Designing a nanobody against a fungal lipocalin-like protein

This site poses a problem of mixed chemistry. Tryptophans and aliphatic side chains lie among acids, arginines and asparagines, so a binder has to cover greasy surface without leaving nearby polar groups stranded. The target is a lipocalin/cytosolic fatty-acid binding domain-containing protein from the Sordariomyceta fungi.

Target sequence: MKCSTFIALFSFSFAVIADFDMYHGKWMVLGEFEVDRDIWQIFQTDPNCDQAWNTPVTDDSYDVSGNKLGVRCVGSGCDGSNDPWDIDLVEMHYSNNPLYHWTIYKNRDSYAMIGLDGRVYGNCDPFPSVSYYCPQFASWIRGDRKFRCYTQFTAAQINEGRNNH

Starting nanobody: QVQLQESGGGLVQAGGSLRLSCAASGRTVDDLTMGWFRQAPGKEREFVTAIILLGDITNYADSVKGRFTISRDNAKNTAYLQMNSLKPEDTAVYYCAGHLGLSGSSSDRYDYWGQGTQVTVSS

The two are predicted to dock like this:
Amino acid sequence: MKCSTFIALFSFSFAVIADFDMYHGKWMVLGEFEVDRDIWQIFQTDPNCDQAWNTPVTDDSYDVSGNKLGVRCVGSGCDGSNDPWDIDLVEMHYSNNPLYHWTIYKNRDSYAMIGLDGRVYGNCDPFPSVSYYCPQFASWIRGDRKFRCYTQFTAAQINEGRNNH
Amino acid sequence: QVQLQESGGGLVQAGGSLRLSCAASGRTVDDLTMGWFRQAPGKEREFVTAIILLGDITNYADSVKGRFTISRDNAKNTAYLQMNSLKPEDTAVYYCAGHLGLSGSSSDRYDYWGQGTQVTVSS
Repeated sequence: MKCSTFIALFSFSFAVIADFDMYHGKWMVLGEFEVDRDIWQIFQTDPNCDQAWNTPVTDDSYDVSGNKLGVRCVGSGCDGSNDPWDIDLVEMHYSNNPLYHWTIYKNRDSYAMIGLDGRVYGNCDPFPSVSYYCPQFASWIRGDRKFRCYTQFTAAQINEGRNNH
Repeated sequence: QVQLQESGGGLVQAGGSLRLSCAASGRTVDDLTMGWFRQAPGKEREFVTAIILLGDITNYADSVKGRFTISRDNAKNTAYLQMNSLKPEDTAVYYCAGHLGLSGSSSDRYDYWGQGTQVTVSS
């Protein structure tokens, strides 16, 4: 008599939980034409140096209203590795078409990502303790992770959308 | 969509000068890292020069340093390549390219490309 044994195979699928991480950075060039710029970048995962140098950068700006792209960060936590819980707000304006323009506030709805229409598009959490440092002949870029944002938009989608006017 | 259009190519005698233009639409040129690349018949595309976004930092290939100058004019939304002291070995199709990162010399990092303009330097 035959005895048949069935072996069940289990496959596991991983879902992407965090849709982008937000970094504050510095781009430095030493020499006769010195550069010292505050920048912002978003990544899907912790970046390597190739990604740090080649991922779209967004300017640090005090005014990102209307059509002006940039990131406005208010509070003592904004610079470098400073504590992101000390950030009062971040207004991120990545694109006009599609419209990627959201603001998070320290004391509003667990850092809800609020659009210009007043709707909630996701939420962010302070998420420090990761940094990168990428030297390249008399220059470097460094960045410090500030937030992890949970939303329908990925870093890739936002960065791709910034190519539209 | 960002679009780039080169102009200004042509035939020039050795020792002469030529200015190439790259008109951009869809984004301002000061928000782009802008580069020039060239390809001679039977050769790989090579880096010529770049101007990095958010600053005036420029990079030049050794073969053009001191002879070529990259610049941009934000009012015309145009990048320029001024080519002086041209040599027959400068003969190539010249391409304007752009991207939003900070790398200048690696062609595989550029997302936007023009269609190219022919430069021919006769002896």

All structures and binding changes here are computed by a model rather than measured. Residues are numbered sequentially along each chain, without an antibody numbering scheme. Each trial mutates the nanobody and is compared with the baseline, the best design so far.

The binder's Leu54, in CDR2, rests against the target's Asp59 and hydrogen bonds through its backbone to Arg37. What does L54G do?

Prediction: The mutation is severely damaging, and the model cannot place the nanobody reliably. Glycine removes the side chain and loosens the backbone, and either change could unsettle the loop.

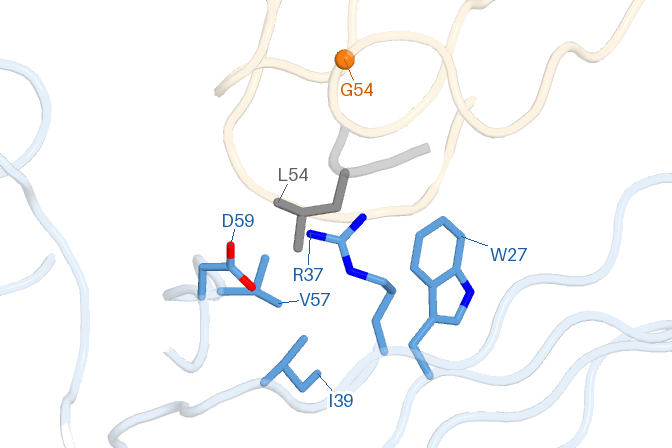
L54G overlaid on the baseline pose near Arg37 and Asp59, with the old side chain gray, the new one orange and target residues blue. Only one of the repeated predictions is pictured each time, with dashes for its possible hydrogen bonds; some don't hold up in repeat predictions, and the text doesn't count them.

In CDR3, Leu100 lies against the target's Pro56 and Arg162 and pairs its backbone with Val57. How does its isomer fare in L100I?

Prediction: Predicted affinity decreases sharply, with no convincing pose. Isoleucine is just as greasy but branches closer to the backbone, which may disturb the pairing with Val57.

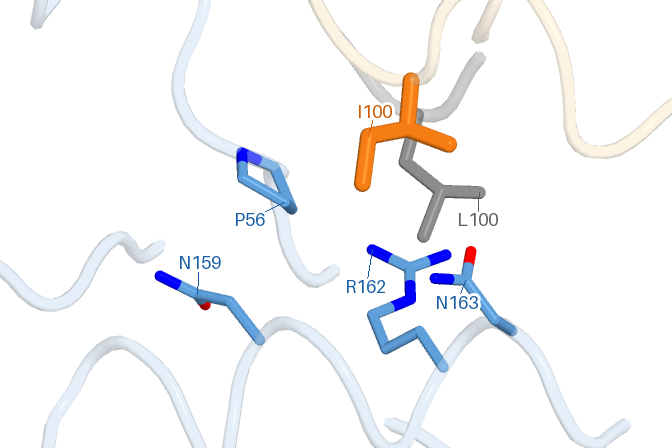
L100I beside the target's Pro56 and Arg162.

The binder's Leu102 touches the target's Trp27, Trp53 and Val57, and its backbone bonds to that of Trp53. What follows from L102R?

Prediction: This is a far poorer predicted binder, and its position is uncertain. A long, charged side chain probably suits this hydrophobic patch badly.

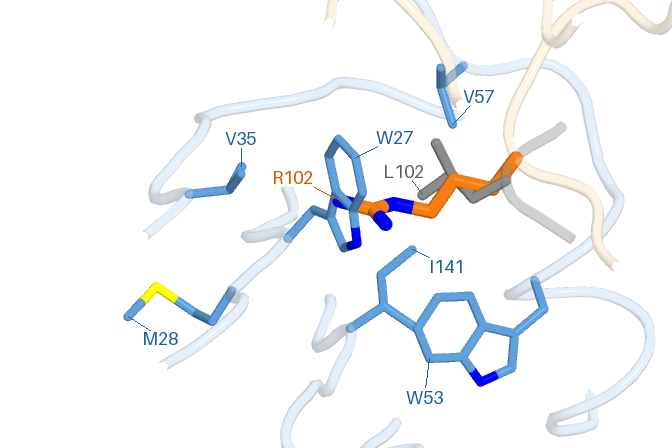
L102R overlaid on the baseline pose among the target's Trp27, Trp53 and Val57.

What about L102Q, which replaces the same tryptophan-facing leucine with a neutral amide?

Prediction: The modelled interface deteriorates badly, again without a dependable pose. Charge alone therefore cannot explain the arginine result, and the patch seems to favor a nonpolar partner.

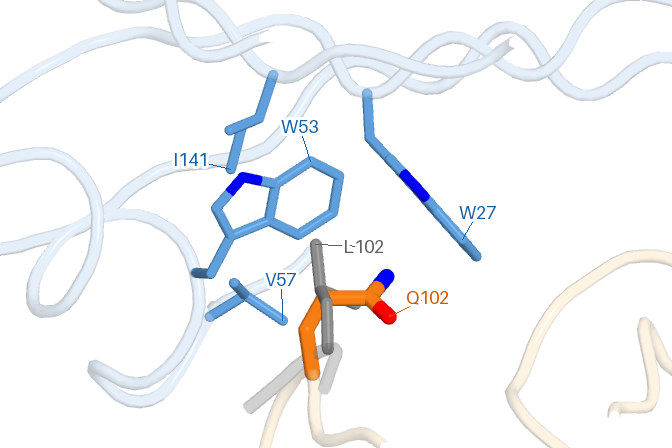
L102Q overlaid on the baseline pose by the target's Trp27 and Trp53.

Back at Leu54, next to the target's Arg37 and Asp59, what is the effect of L54Q?

Prediction: Predicted affinity is much lower, and no clear binding mode emerges. Glutamine could in principle hydrogen bond to either charged neighbor, but that apparently does not replace leucine's nonpolar bulk.

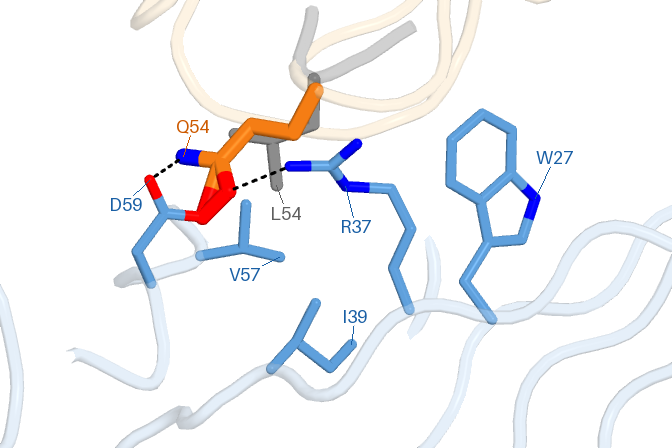
L54Q near the target's Arg37 and Asp59.

And L54W, which puts an indole where leucine meets the target's Asp59?

Prediction: The mutation is strongly advantageous and enters the baseline. The backbone bond to Arg37 disappears, but the ring spreads across the target's Arg37, Ile39, Val57, Thr58 and Asp59. A broad, flat side chain likely suits this surface because it can cover both aliphatic groups and the stems of charged residues.

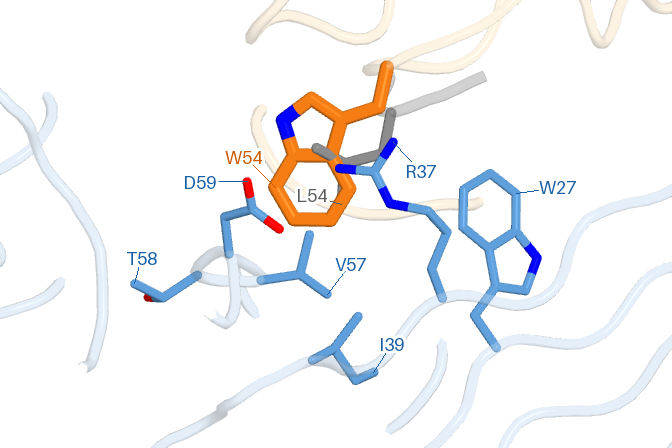
L54W with the target's Arg37, Ile39, Val57, Thr58 and Asp59.

The binder's neighboring Gly55 makes no consistent contact with the target. What happens with G55M?

Prediction: The modelled interface deteriorates severely, leaving the pose unresolved. No direct contact of glycine explains this, but the loop may need its backbone freedom or lack room for a side chain.

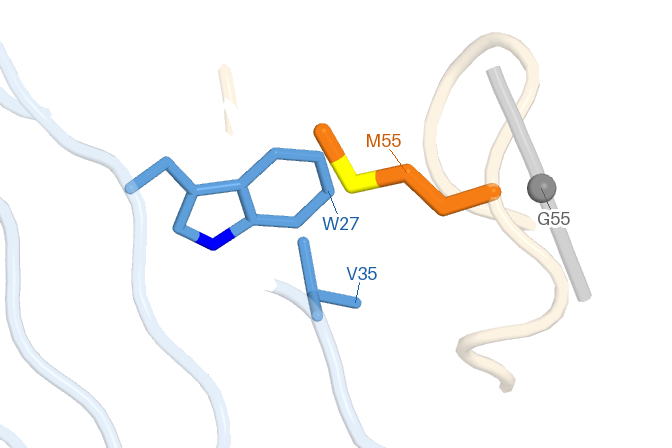
G55M overlaid on the baseline pose near the target's Trp27 and Val35.

The binder's Trp54 now covers target residues from Arg37 to Asp59. How does another aromatic ring compare in W54F?

Prediction: Predicted affinity falls a long way. Phenylalanine still reaches Arg37, Ile39, Val57 and Asp59 and restores the backbone bond to Arg37, losing only Thr58. Such similar contacts hardly explain the drop, though the indole's greater area may matter.

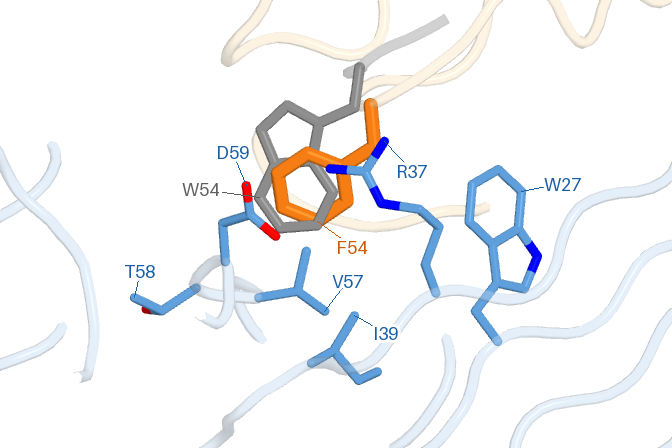
W54F beside the target's Arg37, Ile39 and Asp59.

Also in CDR2, Leu53 leans on the target's Val57. What comes of L53Y?

Prediction: The variant is a much poorer predicted binder, with no trustworthy placement. A wide, rigid ring may be hard to fit into the space that leucine occupies.

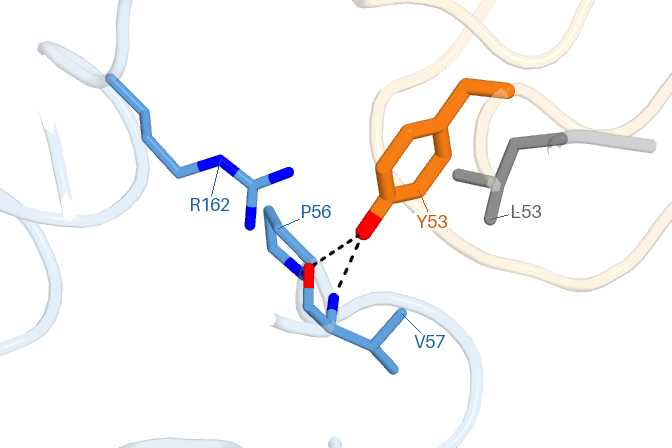
L53Y near the target's Pro56, Val57 and Arg162.

How does L53R affect that same contact between leucine and the target's Val57?

Prediction: Predicted affinity increases, and Arg53 joins the baseline. It hydrogen bonds to the backbone of Val57, perhaps because a slender, flexible chain can reach where a ring cannot. Elsewhere, the binder's Arg27 loses a close, like-charge approach to the target's Arg162, which may also help. The binder's Trp54 leaves Thr58, and its Ser103 trades a hydrogen bond to the target's Asn54 for contact with the target's Trp53.

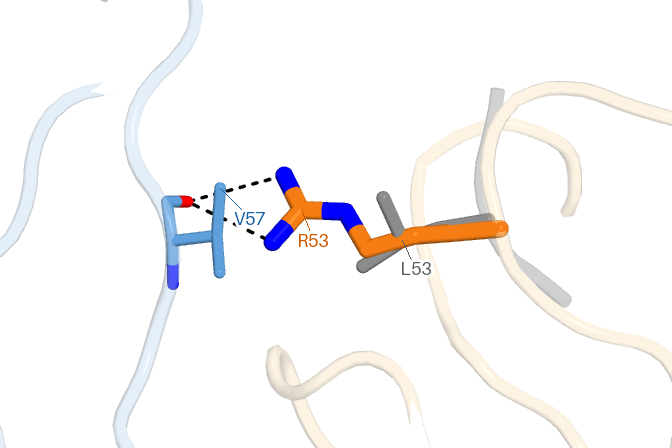
L53R with the target's Val57.

In this baseline, the binder's Trp54 contacts the target's Trp27, Arg37, Ile39, Val57 and Asp59. What does W54P do?

Prediction: It is highly damaging, and the model settles on no firm pose. Proline offers little of the indole's surface and may also bend the loop.

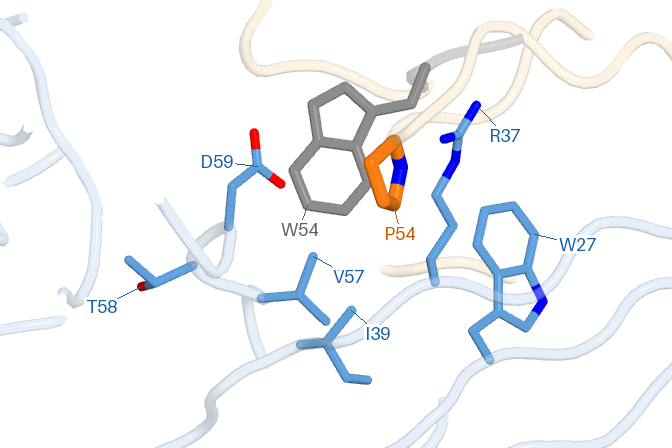
W54P among the target's Trp27, Arg37 and Asp59.

What if W54D swaps that ring, lying by the target's Arg37 and Asp59, for an acid?

Prediction: Predicted affinity is far lower, and the docking is unreliable. Any attraction to Arg37 is probably outweighed by lost packing and repulsion from Asp59.

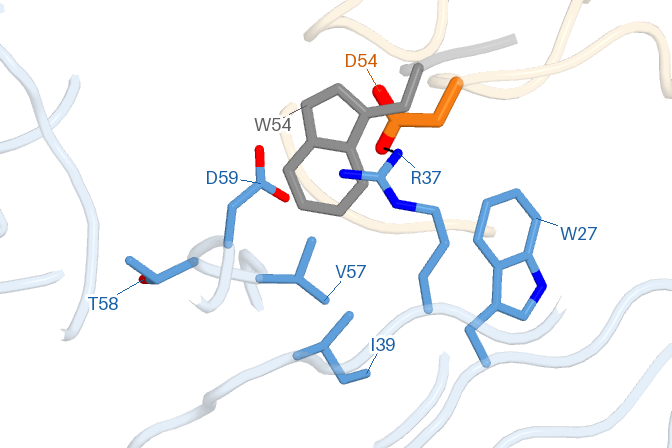
W54D near the target's Arg37 and Asp59.

At the end of CDR3, Tyr112 hydrogen bonds to the target's Asn163, which it also lies against, and to the backbone of Arg162. How does Y112I fare?

Prediction: The mutation is tolerated, with no real change, so the baseline keeps tyrosine. Isoleucine still touches Asn163 but makes no hydrogen bonds, and the binder's Gln1 leaves the target's Asn164. These polar contacts seem to contribute little.

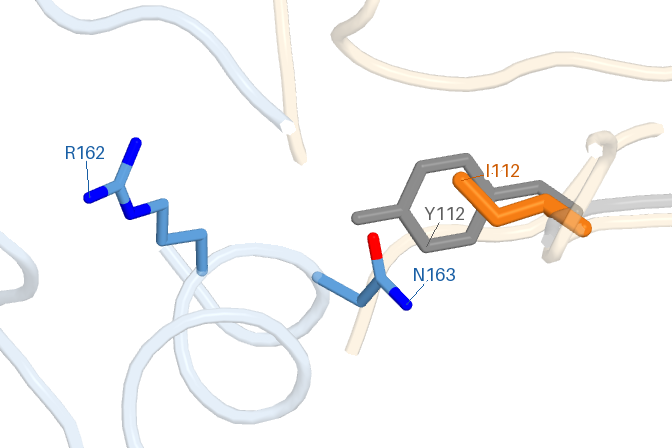
Y112I beside the target's Arg162 and Asn163.

Leu100 still sits against the target's Pro56 and Arg162, its backbone paired with Val57. What is the result of L100K?

Prediction: Predicted affinity decreases. Lysine keeps Pro56 and the backbone pairing but loses Arg162, possibly through charge repulsion. The binder's Gln1, Asp111 and Tyr112 also lose contacts with the target's C-terminal end. Lysine and isoleucine together suggest that both leucine's shape and its neutrality count.

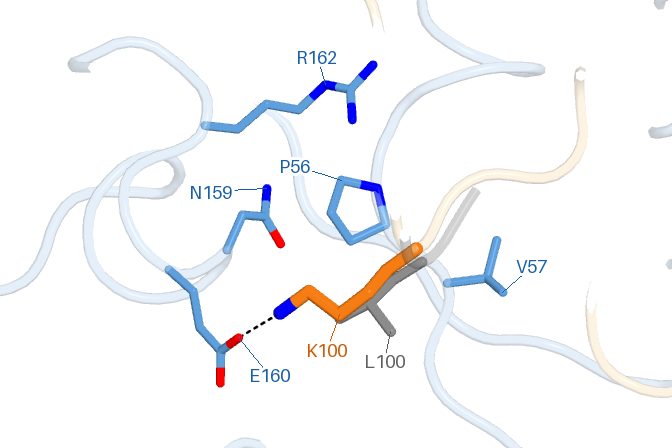
L100K near the target's Pro56, Val57 and Arg162.

The binder's Arg109, in CDR3, forms a salt bridge with the target's Asp50 and rests on Asn54. What does R109Y bring?

Prediction: The modelled interface improves, and Tyr109 is carried forward. Tyrosine hydrogen bonds to Asp50 and lies against both Asp50 and Asn54, although the binder's Gln1 loses touch with the target's Asn164. Keeping a polar bond while adding ring contact may be worth more than a salt bridge that competes with water.

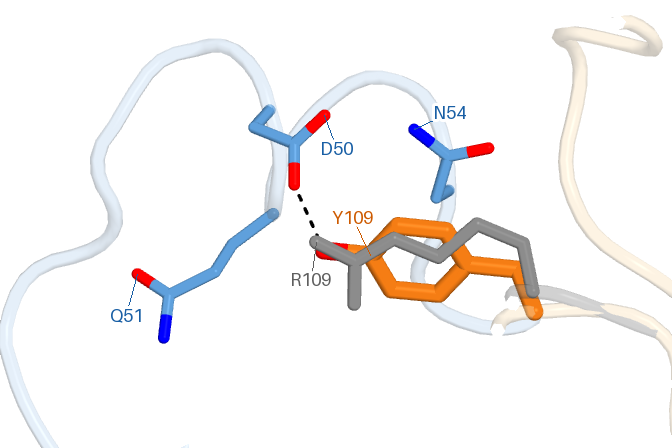
R109Y with the target's Asp50, Gln51 and Asn54.

The binder's Ser103 touches the target's Trp53 and bonds with it backbone to backbone. What does S103R change?

Prediction: Predicted affinity is about the same, and serine stays. Arginine keeps both interactions and adds hydrogen bonds to the target's Gln136 and Ser139. The cost of ordering and desolvating a long side chain may cancel their benefit.

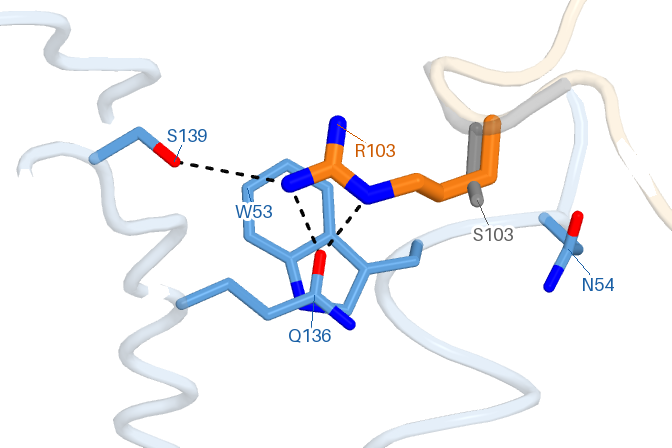
S103R with the target's Trp53, Gln136 and Ser139.

The binder's Asp111 sits against the target's Asn163 and hydrogen bonds to it. How does D111Y compare?

Prediction: The mutation is tolerated without a clear gain, so the baseline is unchanged. Tyrosine gives up the hydrogen bond and lies against the target's Glu160 and Asn163, apparently an even exchange.

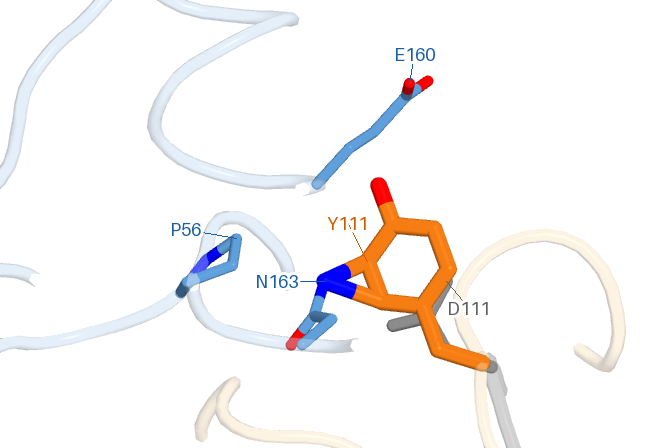
D111Y near the target's Glu160 and Asn163.

The best design overall carries L53R, L54W and R109Y. It is a far better predicted binder than the starting nanobody, and its interface is modelled with confidence.

Final nanobody: QVQLQESGGGLVQAGGSLRLSCAASGRTVDDLTMGWFRQAPGKEREFVTAIIRWGDITNYADSVKGRFTISRDNAKNTAYLQMNSLKPEDTAVYYCAGHLGLSGSSSDYYDYWGQGTQVTVSS

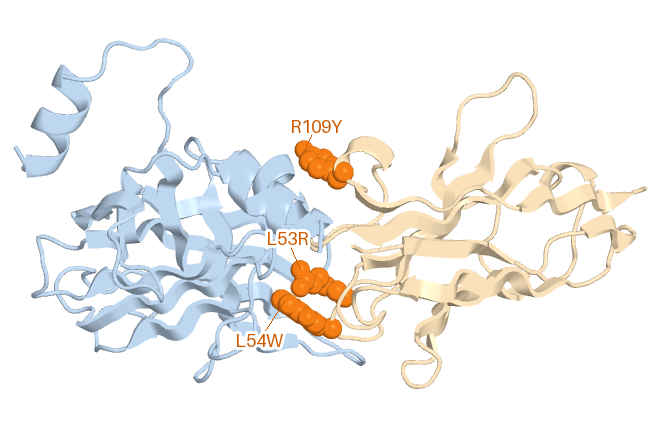
The final complex, with the target pale blue, the binder pale orange and side chains that differ from the start as orange spheres.

The predictions favor a binder that covers the target's Trp27, Trp53 and Val57 with nonpolar groups and hydrogen bonds to the nearby backbone. In CDR2, that means tryptophan at 54 spanning the target's Trp27, Arg37, Val57 and Asp59, arginine at 53 reaching the backbone of Val57, and glycine kept at 55. In CDR3, they favor leucine at 100 against Pro56 and at 102 against the tryptophans, each with its backbone paired to the target, and tyrosine at 109 beside Asp50 and Asn54.

Binder positions 103, 111 and 112 look more permissive, and adding or removing hydrogen bonds there makes little predicted difference. The changes to avoid are smaller side chains at 54, polar or charged ones at 102, tyrosine at 53 and methionine at 55. Lysine at 100 is also disfavored, and so is isoleucine, however conservative that swap appears.